Q: What is the target, and where does the binder sit?

A: It is the ATPase component of an ABC-type antimicrobial peptide transport system from Bacillota, possibly just one domain. The binder, an 83-residue minibinder, slots a strand between two target strands and lays helices on either side. All structures and binding outcomes here are computed, not measured.

Q: The target sequence is MAGLETYKEGEILYNEKDLNKINHDYYRCHDVGIVFQNYNLLPYLTALENVVLSLDISGYTGKDKKIKALECLKKVGIDKSKANQRILTLSGGQQQRVAIARALAYNPSIILADEPTGNLDKETEEEVLDIFTNLAHKDKKCIIIISHSNNVKEKVDVVKYLKEGKITN

The starting binder is GNMFSKRGKKLLAIQKKLSKKIIREELKKGKKGKIIVIDIGEEIEDAFSEDLSEEEQKELEKEIKKMRKALVLYLFKFIKELQ

Predicted starting complex, target first:
Amino acid sequence: MAGLETYKEGEILYNEKDLNKINHDYYRCHDVGIVFQNYNLLPYLTALENVVLSLDISGYTGKDKKIKALECLKKVGIDKSKANQRILTLSGGQQQRVAIARALAYNPSIILADEPTGNLDKETEEEVLDIFTNLAHKDKKCIIIISHSNNVKEKVDVVKYLKEGKITN
Amino acid sequence: GNMFSKRGKKLLAIQKKLSKKIIREELKKGKKGKIIVIDIGEEIEDAFSEDLSEEEQKELEKEIKKMRKALVLYLFKFIKELQ
């Protein structure tokens, strides 16, 4: 009992300190999904549990959270076997796929991605960018990537520049 | 003064007015299924053009992360305003 408090949020038990570190405002804006360079996943949870957490924080109360989460994971190439593995057993590319699925869980129309391939090798970067391309072109989502990678620039539809605090053409 | 520190603070003060028009138009186009990059490479390239100690490189990486967080927060808030 000492040193551990747990919450139940939906069907997942969390400790209170990890829950307090999560920026709930990002998940409560249902129109925008956020993807981080360092994944921002809870490492003691499975891939599936991380995606279900996104639904819990967003305020989703439906009983089909697991089904929704598995569908999002499948969309990013994480099958049911991988979905049940803890985050730290997954490669960096697989962790980023899980983070994309987490961002998709409440069906946002826009995804903001902060250096989403910055920690990945070139081949893995291309695999992750293919997922974003499909989300944009097949699923009609607006994907906005912040990056300094030339590979990213070559793969996107539109390039804008940040210069002296201004976003320019 | 420290050129990177000045750029970091400058970048954290994103020019909302000038950036809003461009972002609004791209979001409008993006709702038809677009993937858009905001390239920050020029800001990074300028900052790393100097010979930097390991400590200076580590500090520069921290300032770049702060700039990226500020940009994400700005875009997030702006998209919320468009709701």
């Amino acid at each position: 009992m000492a040193g551990l408090e747990t919450y139940k949020e939906g069907e997942i038990l969390y400790n209170e300190k990890d829950l307090n570190k999560i920026n709930h405002d990002y998940y409560r804006c249902h129109d925008v999904g956020i993807v981080f360079q360092n994944y921002n996943l809870l490492p003691y949870l499975t891939a599936l549990e991380n995606v279900v957490l996104s639904l819990d924080i967003s305020g989703y109360t439906g009983k089909d959270k697991k089904i929704k989460a598995l569908e999002c994971l499948k969309k990013v190439g994480i099958d049911k076997s991988k979905a049940n593995q803890r985050i730290l057993t997954l490669s960096g590319g697989q962790q980023q796929r899980v983070a994309i699925a987490r961002a998709l869980a409440y069906n946002p129309s826009i995804i903001l991605a902060d250096e989403p391939t910055g920690n990945l090798d070139k081949e893995t970067e291309e695999e992750v960018l293919d997922i974003f391309t499909n989300l944009a072109h097949k699923d009609k989502k607006c994907i906005i990537i912040i990056s300094h990678s030339n590979n990213v620039k070559e793969k996107v539809d539109v390039v804008k520049y940040l210069k002296e605090g201004k976003i320019t053409n | 003064g420290n050129m990177f520190s000045k750029r970091g603070k400058k970048l954290l003060a994103i020019q909302k007015k000038l950036s809003k028009k461009i972002i609004r138009e791209e979001l409008k186009k993006g709702k038809k299924g677009k993937i858009i990059v905001i390239d920050i490479g020029e800001e990074i390239e300028d900052a790393f053009s100097e010979d930097l100690s390991e400590e200076e490189q580590k500090e520069l990486e921290k300032e770049i992360k702060k700039m990226r967080k500020a940009l994400v927060l700005y875009l997030f808030k702006f998209i919320k305003e468009l709701q």

Each step changes the parent, the best binder so far. The first makes K10L, L71F and K80F. K10 grazes target E164 and G165, L71 touches I146, and K80 touches C29. Is this harmful or helpful?

A: Very harmful, the prediction says. F71 adds target L162 and F80 adds D25, but L10 has no lasting contact, and binder L18 and I22 lose partners. The bulkier rings may unsettle the helices.

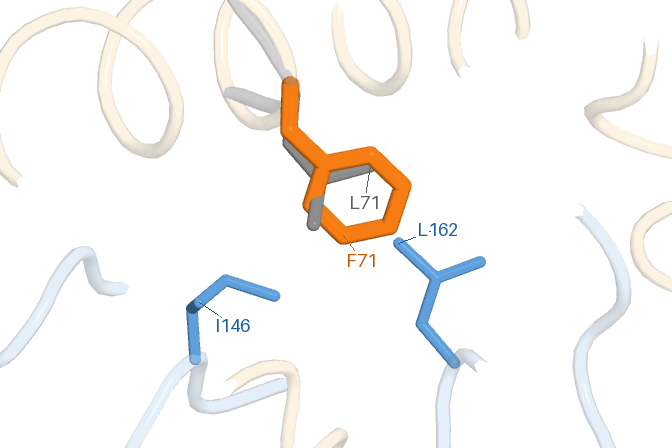
L71F near target I146 and L162, with the old binder overlaid on the new pose (old side chain gray, new orange, target blue). Only one of the repeated predictions is pictured each time, with dashes for its possible hydrogen bonds; the text goes by what most predictions agree on, which may be fewer bonds.

Q: Next come E43K, L71P and L73P. E43 meets target L162, K163 and E164, L71 touches I146, and L73 brushes Y26. Relative to the parent, is this variant tighter or looser?

A: Far looser, as modelled. No reliable pose emerges. Prolines probably disrupt the third helix, and K43 may repel target K163.

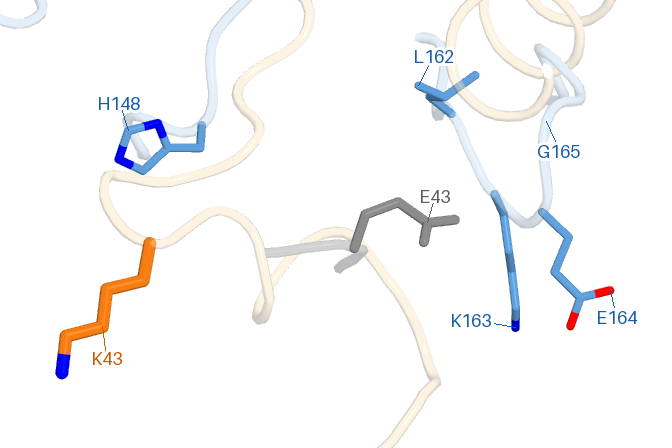
E43K overlaid on the earlier pose, near target L162, K163 and E164.

Q: Take I22V with L73P. I22 rests on target K160, I167 and T168, while L73 brushes Y26. Does this bind more tightly or more loosely than the parent?

A: Much more loosely, by prediction. V22 keeps only target K160, and P73 still brushes Y26. Shorter reach and a helix-breaking proline could both contribute.

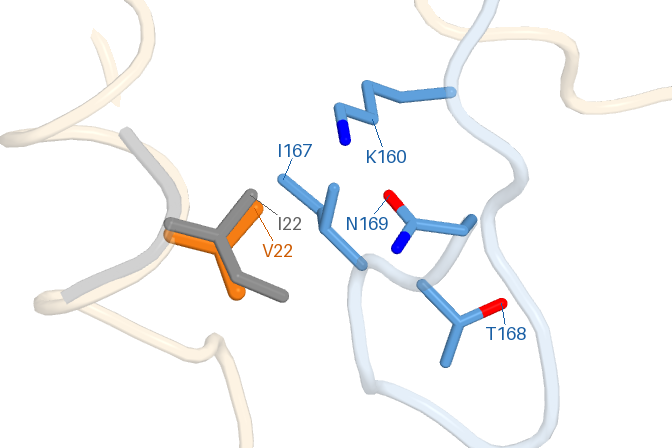
I22V beside target K160, I167 and T168.

Q: K34 pairs its backbone with target I143 and touches D157, and V72 touches D114. Do K34P and V72N weaken binding?

A: Yes, the predicted loss is large. P34 keeps the I143 bond but trades target D157 for C142, and N72 adds I146. Proline may strain the strand, while polar asparagine is a poor partner for isoleucine.

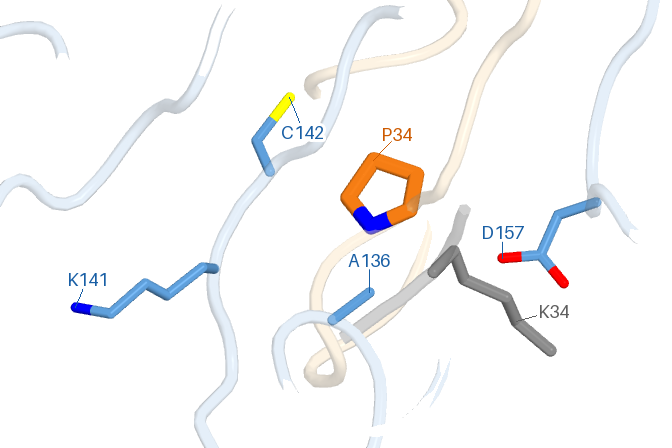
K34P near target C142 and D157.

Q: I36 pairs with target I143 and I145 and touches V158, and K80 touches C29. How do I36K and K80Q look for binding?

A: Poor, with a steep computed decline. Both keep their partners, though binder L18, I23 and I38 lose contacts. Placing a charged lysine among hydrophobic strand residues is the likelier cost.

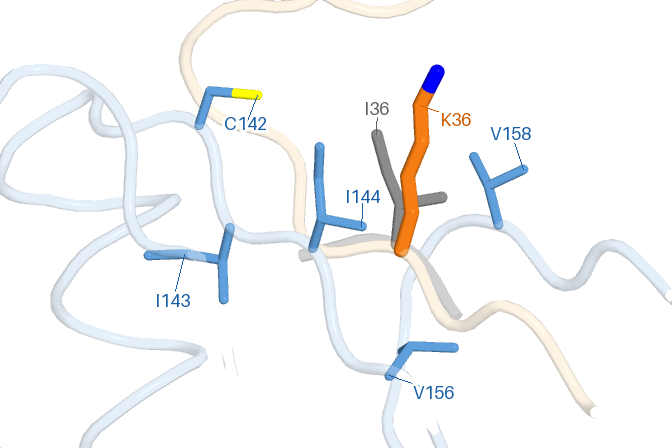
I36K among target I143, I144 and V158.

Q: D39 forms a salt bridge with target K153, touches Y161 and pairs with K160 and L162. K69 has no stable contact. Tell me if D39N and K69E compromise binding.

A: They don't; predicted binding improves, and this becomes the parent. N39 gives up the salt bridge but keeps the pairing, and it hydrogen-bonds to target N150 and the S149 backbone. An amide can donate as well as accept hydrogen bonds, which may suit this loop. E69 makes no stable contact, but could still contribute.

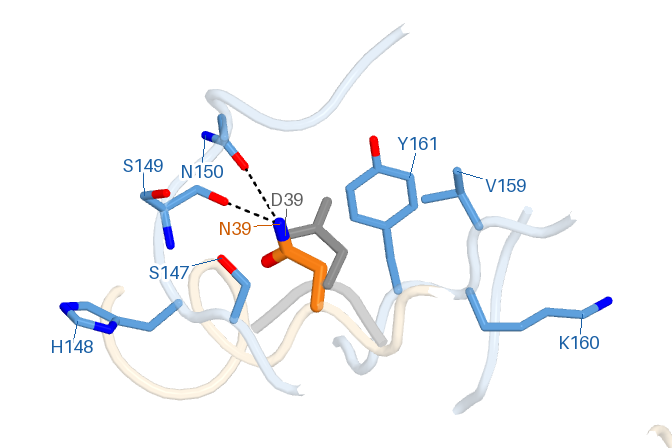
D39N near target S149, N150 and Y161.

Q: I40 pairs with target S147 and touches H148 and L162. R68 forms a salt bridge with D114 and a hydrogen bond with Q37. Are I40T and R68L harmful or helpful?

A: Severely harmful in the model, which yields no dependable pose. Threonine offers less hydrophobic surface, and leucine cannot make arginine's polar bonds, so two anchors may go at once.

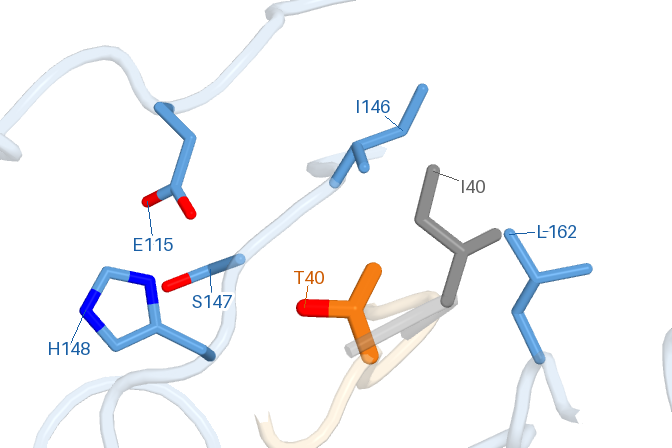
I40T near target S147, H148 and L162.

Q: K21 lies against target I167, and I23 against I144. With K21R and I23V, is the binder tighter or looser than the parent?

A: It is predicted to be far looser. R21 has no lasting partner, and V23 leaves target I144 and only grazes I167. These mild substitutions seem to loosen the first helix's packing.

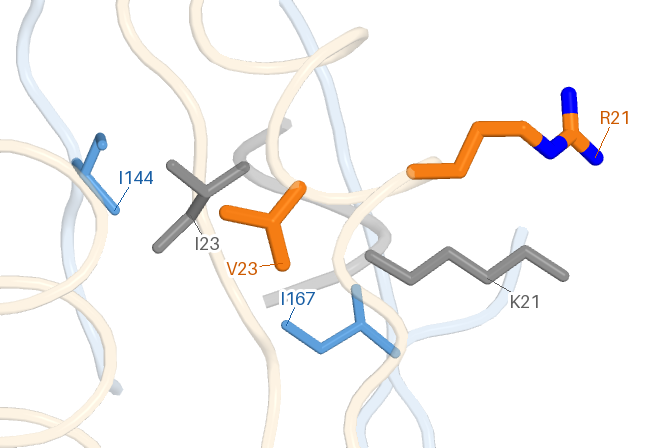
I23V and K21R with target I144 and I167.

Q: Consider K21V, I22F and L73F. K21 touches target I167, I22 touches K160 and I167, and L73 touches Y26. Does the variant bind more tightly or more loosely?

A: Much more loosely, according to the computation. V21 and F22 hold no stable contacts, F73 merely brushes target Y26, and binder Q15 and L18 leave L162. The first helix probably seats less well.

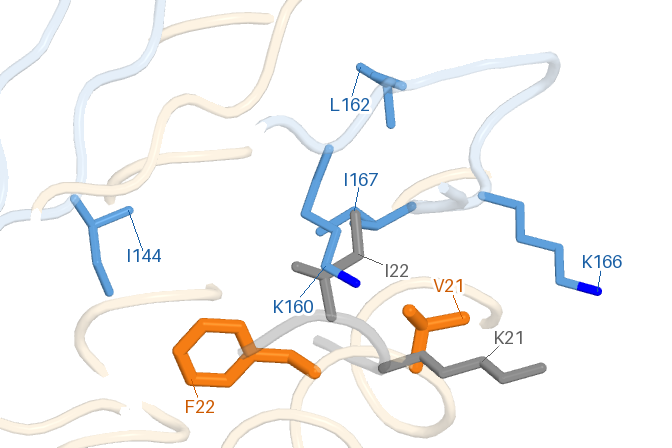
I22F and K21V near target K160, L162 and I167.

Q: I22 touches target K160 and I167, and Q83 touches D31 and I110. Do I22Y and Q83W weaken binding?

A: Yes, sharply, as predicted. Y22 replaces packing with hydrogen bonds to target K160 and N169, W83 keeps the same partners, and binder Q15 and L18 again leave L162. Position 22 may need isoleucine's shape, though it never changes alone.

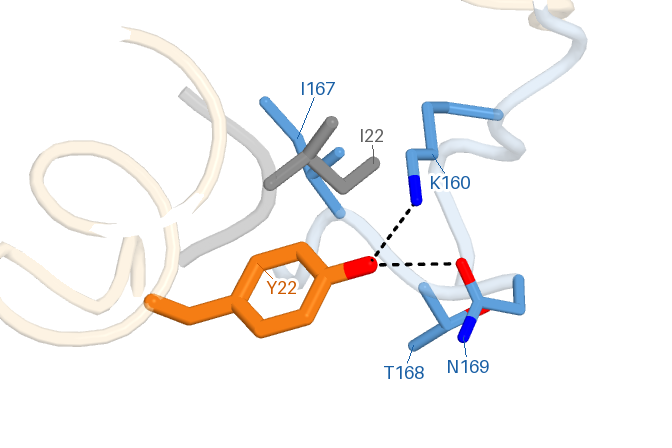
I22Y near target K160, I167 and N169, with the old binder overlaid on the new pose.

Q: L18 touches target L162 and G165 through I167. I35 pairs with D157 and V158 and touches F132, T133, A136, I143 and V156. D51 has no stable contact. How do L18Q, I35V and D51P look for binding?

A: Promising: modelled binding improves, giving a new parent. Q18 keeps target L162 and hydrogen-bonds to the K163 backbone. V35 keeps the pairing while releasing F132 and A136, so it may fit with less crowding. P51 stays off the target and might stiffen its loop. None can be credited separately.

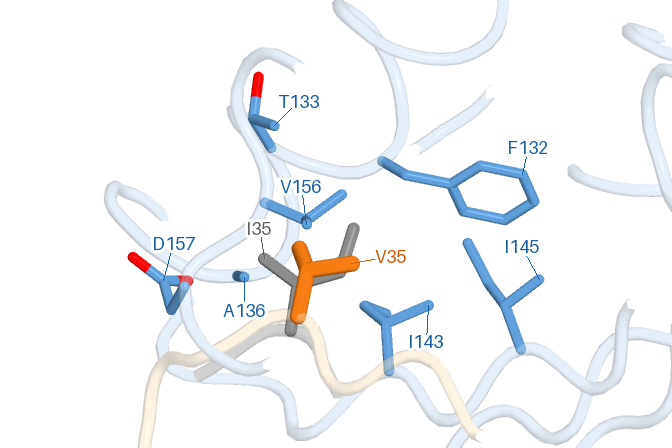
I35V among target T133, A136, I143 and V156.

Q: K10 touches target I167 and hydrogen-bonds to the T168 backbone. E43 touches L162 and hydrogen-bonds to the K163 and G165 backbones. Tell me if K10R and E43L compromise binding.

A: No, predicted binding is about the same, and the parent stays. R10 has no lasting contact, while L43 lies against target L162, K163 and E164. The lost hydrogen bonds appear dispensable, or packing may compensate.

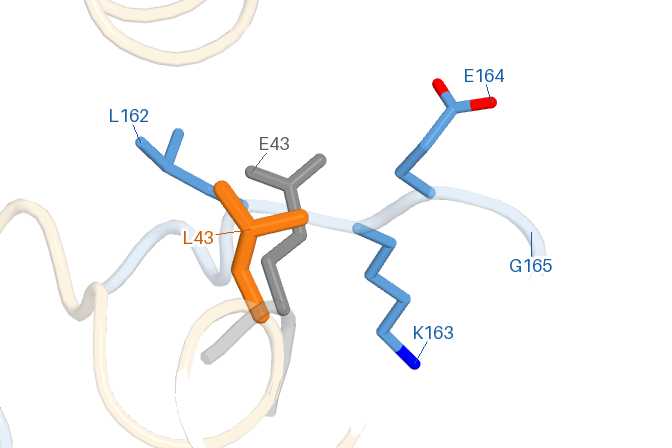
E43L against target L162, K163 and E164.

Q: K10 and E43 have those same partners, and L73 touches target Y26. Are K10E, E43Y and L73I harmful or helpful?

A: Strongly harmful, the model suggests. The pose shifts, E10 has no stable contact, Y43 loses target L162, and I73 moves to target D18, L19 and I22. An aromatic at 43 may fit badly, though any of the changes could drive the shift.

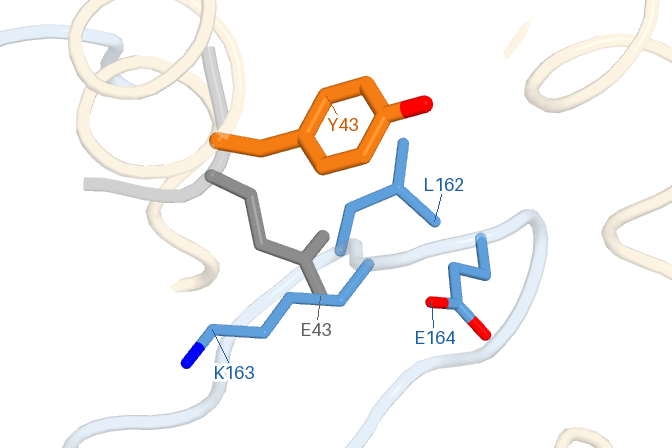
E43Y near target L162, K163 and E164, with the old binder overlaid on the new pose.

Q: K10 meets target I167 and T168, and E26 touches V158. Relative to the parent, do K10V and E26A make a tighter or looser binder?

A: Looser, by prediction. The pose shifts, with V10 grazing target G165 and A26 touching K160. Binder Q15 and Q18 leave L162, and I23 leaves I144, suggesting that the first helix is displaced.

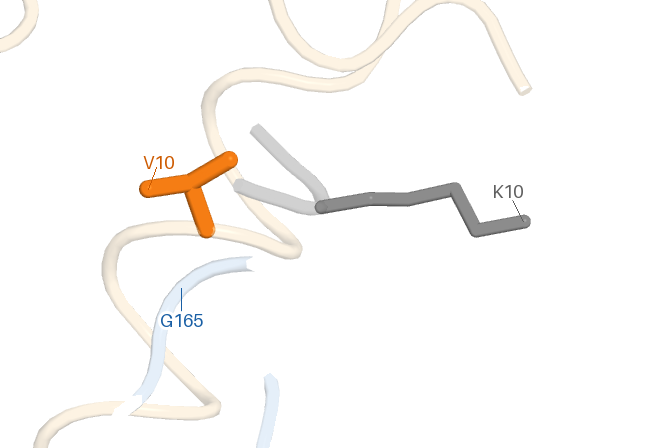
K10V near target G165, with the old binder overlaid on the new pose.

Q: S19 grazes target L162. I40 pairs with S147 and touches I146, H148 and L162, while E43 meets L162, K163 and G165. With S19W, I40L and E43W, is binding tighter or looser than the parent's?

A: It is expected to be much looser. W19 covers target K160 through L162, but L40 keeps only I146 and the pairing, and W43 has no stable contact. The second helix's weakened hold probably outweighs the added surface.

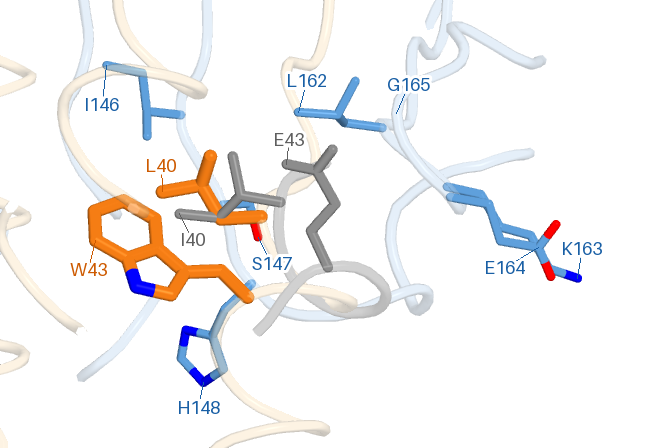
I40L and E43W near target I146, H148, L162 and K163.

Q: Which design is best overall?

A: The one carrying L18Q, I35V, D39N, D51P and K69E. It is predicted to bind far better than the start, with a confidently modelled interface.

Its sequence is GNMFSKRGKKLLAIQKKQSKKIIREELKKGKKGKVIVINIGEEIEDAFSEPLSEEEQKELEKEIKKMREALVLYLFKFIKELQ

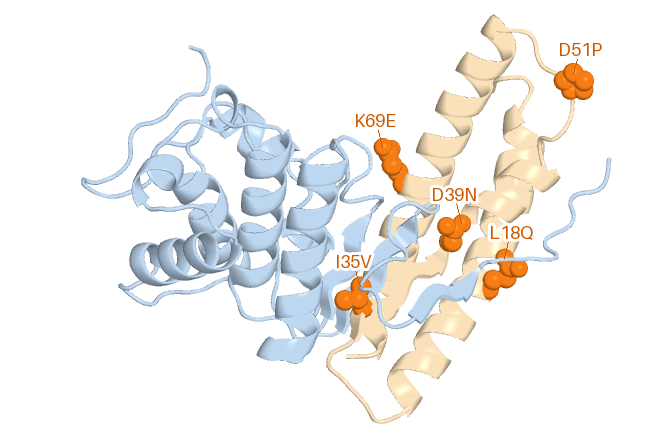
The final complex, target pale blue and binder pale orange, with side chains that differ from the start as orange spheres.

Q: What does this target want from a binder?

A: The predictions favor a binder strand at 34 to 39, paired with target K141 through S147 on one side and D157 through L162 on the other. It carries branched hydrophobic residues at 35 to 38, including valine at 35, and an amide at 39 for the target's S149 and N150.

Around it, they favor binder I40 against target I146, H148 and L162, and R68 against D114 and Q37. Binder V72, L75, F76 and I79 supply hydrophobic packing. The first helix does best with Q18 at target L162, I22 at K160 and I23 at I144. Position 43 accepts glutamate or, alongside K10R, leucine.

They disfavor prolines in the strand or third helix, lysine at 36, aromatics at 22 or 43, and shortening I22 or I23. Since every step combines changes, each single-position preference remains an inference.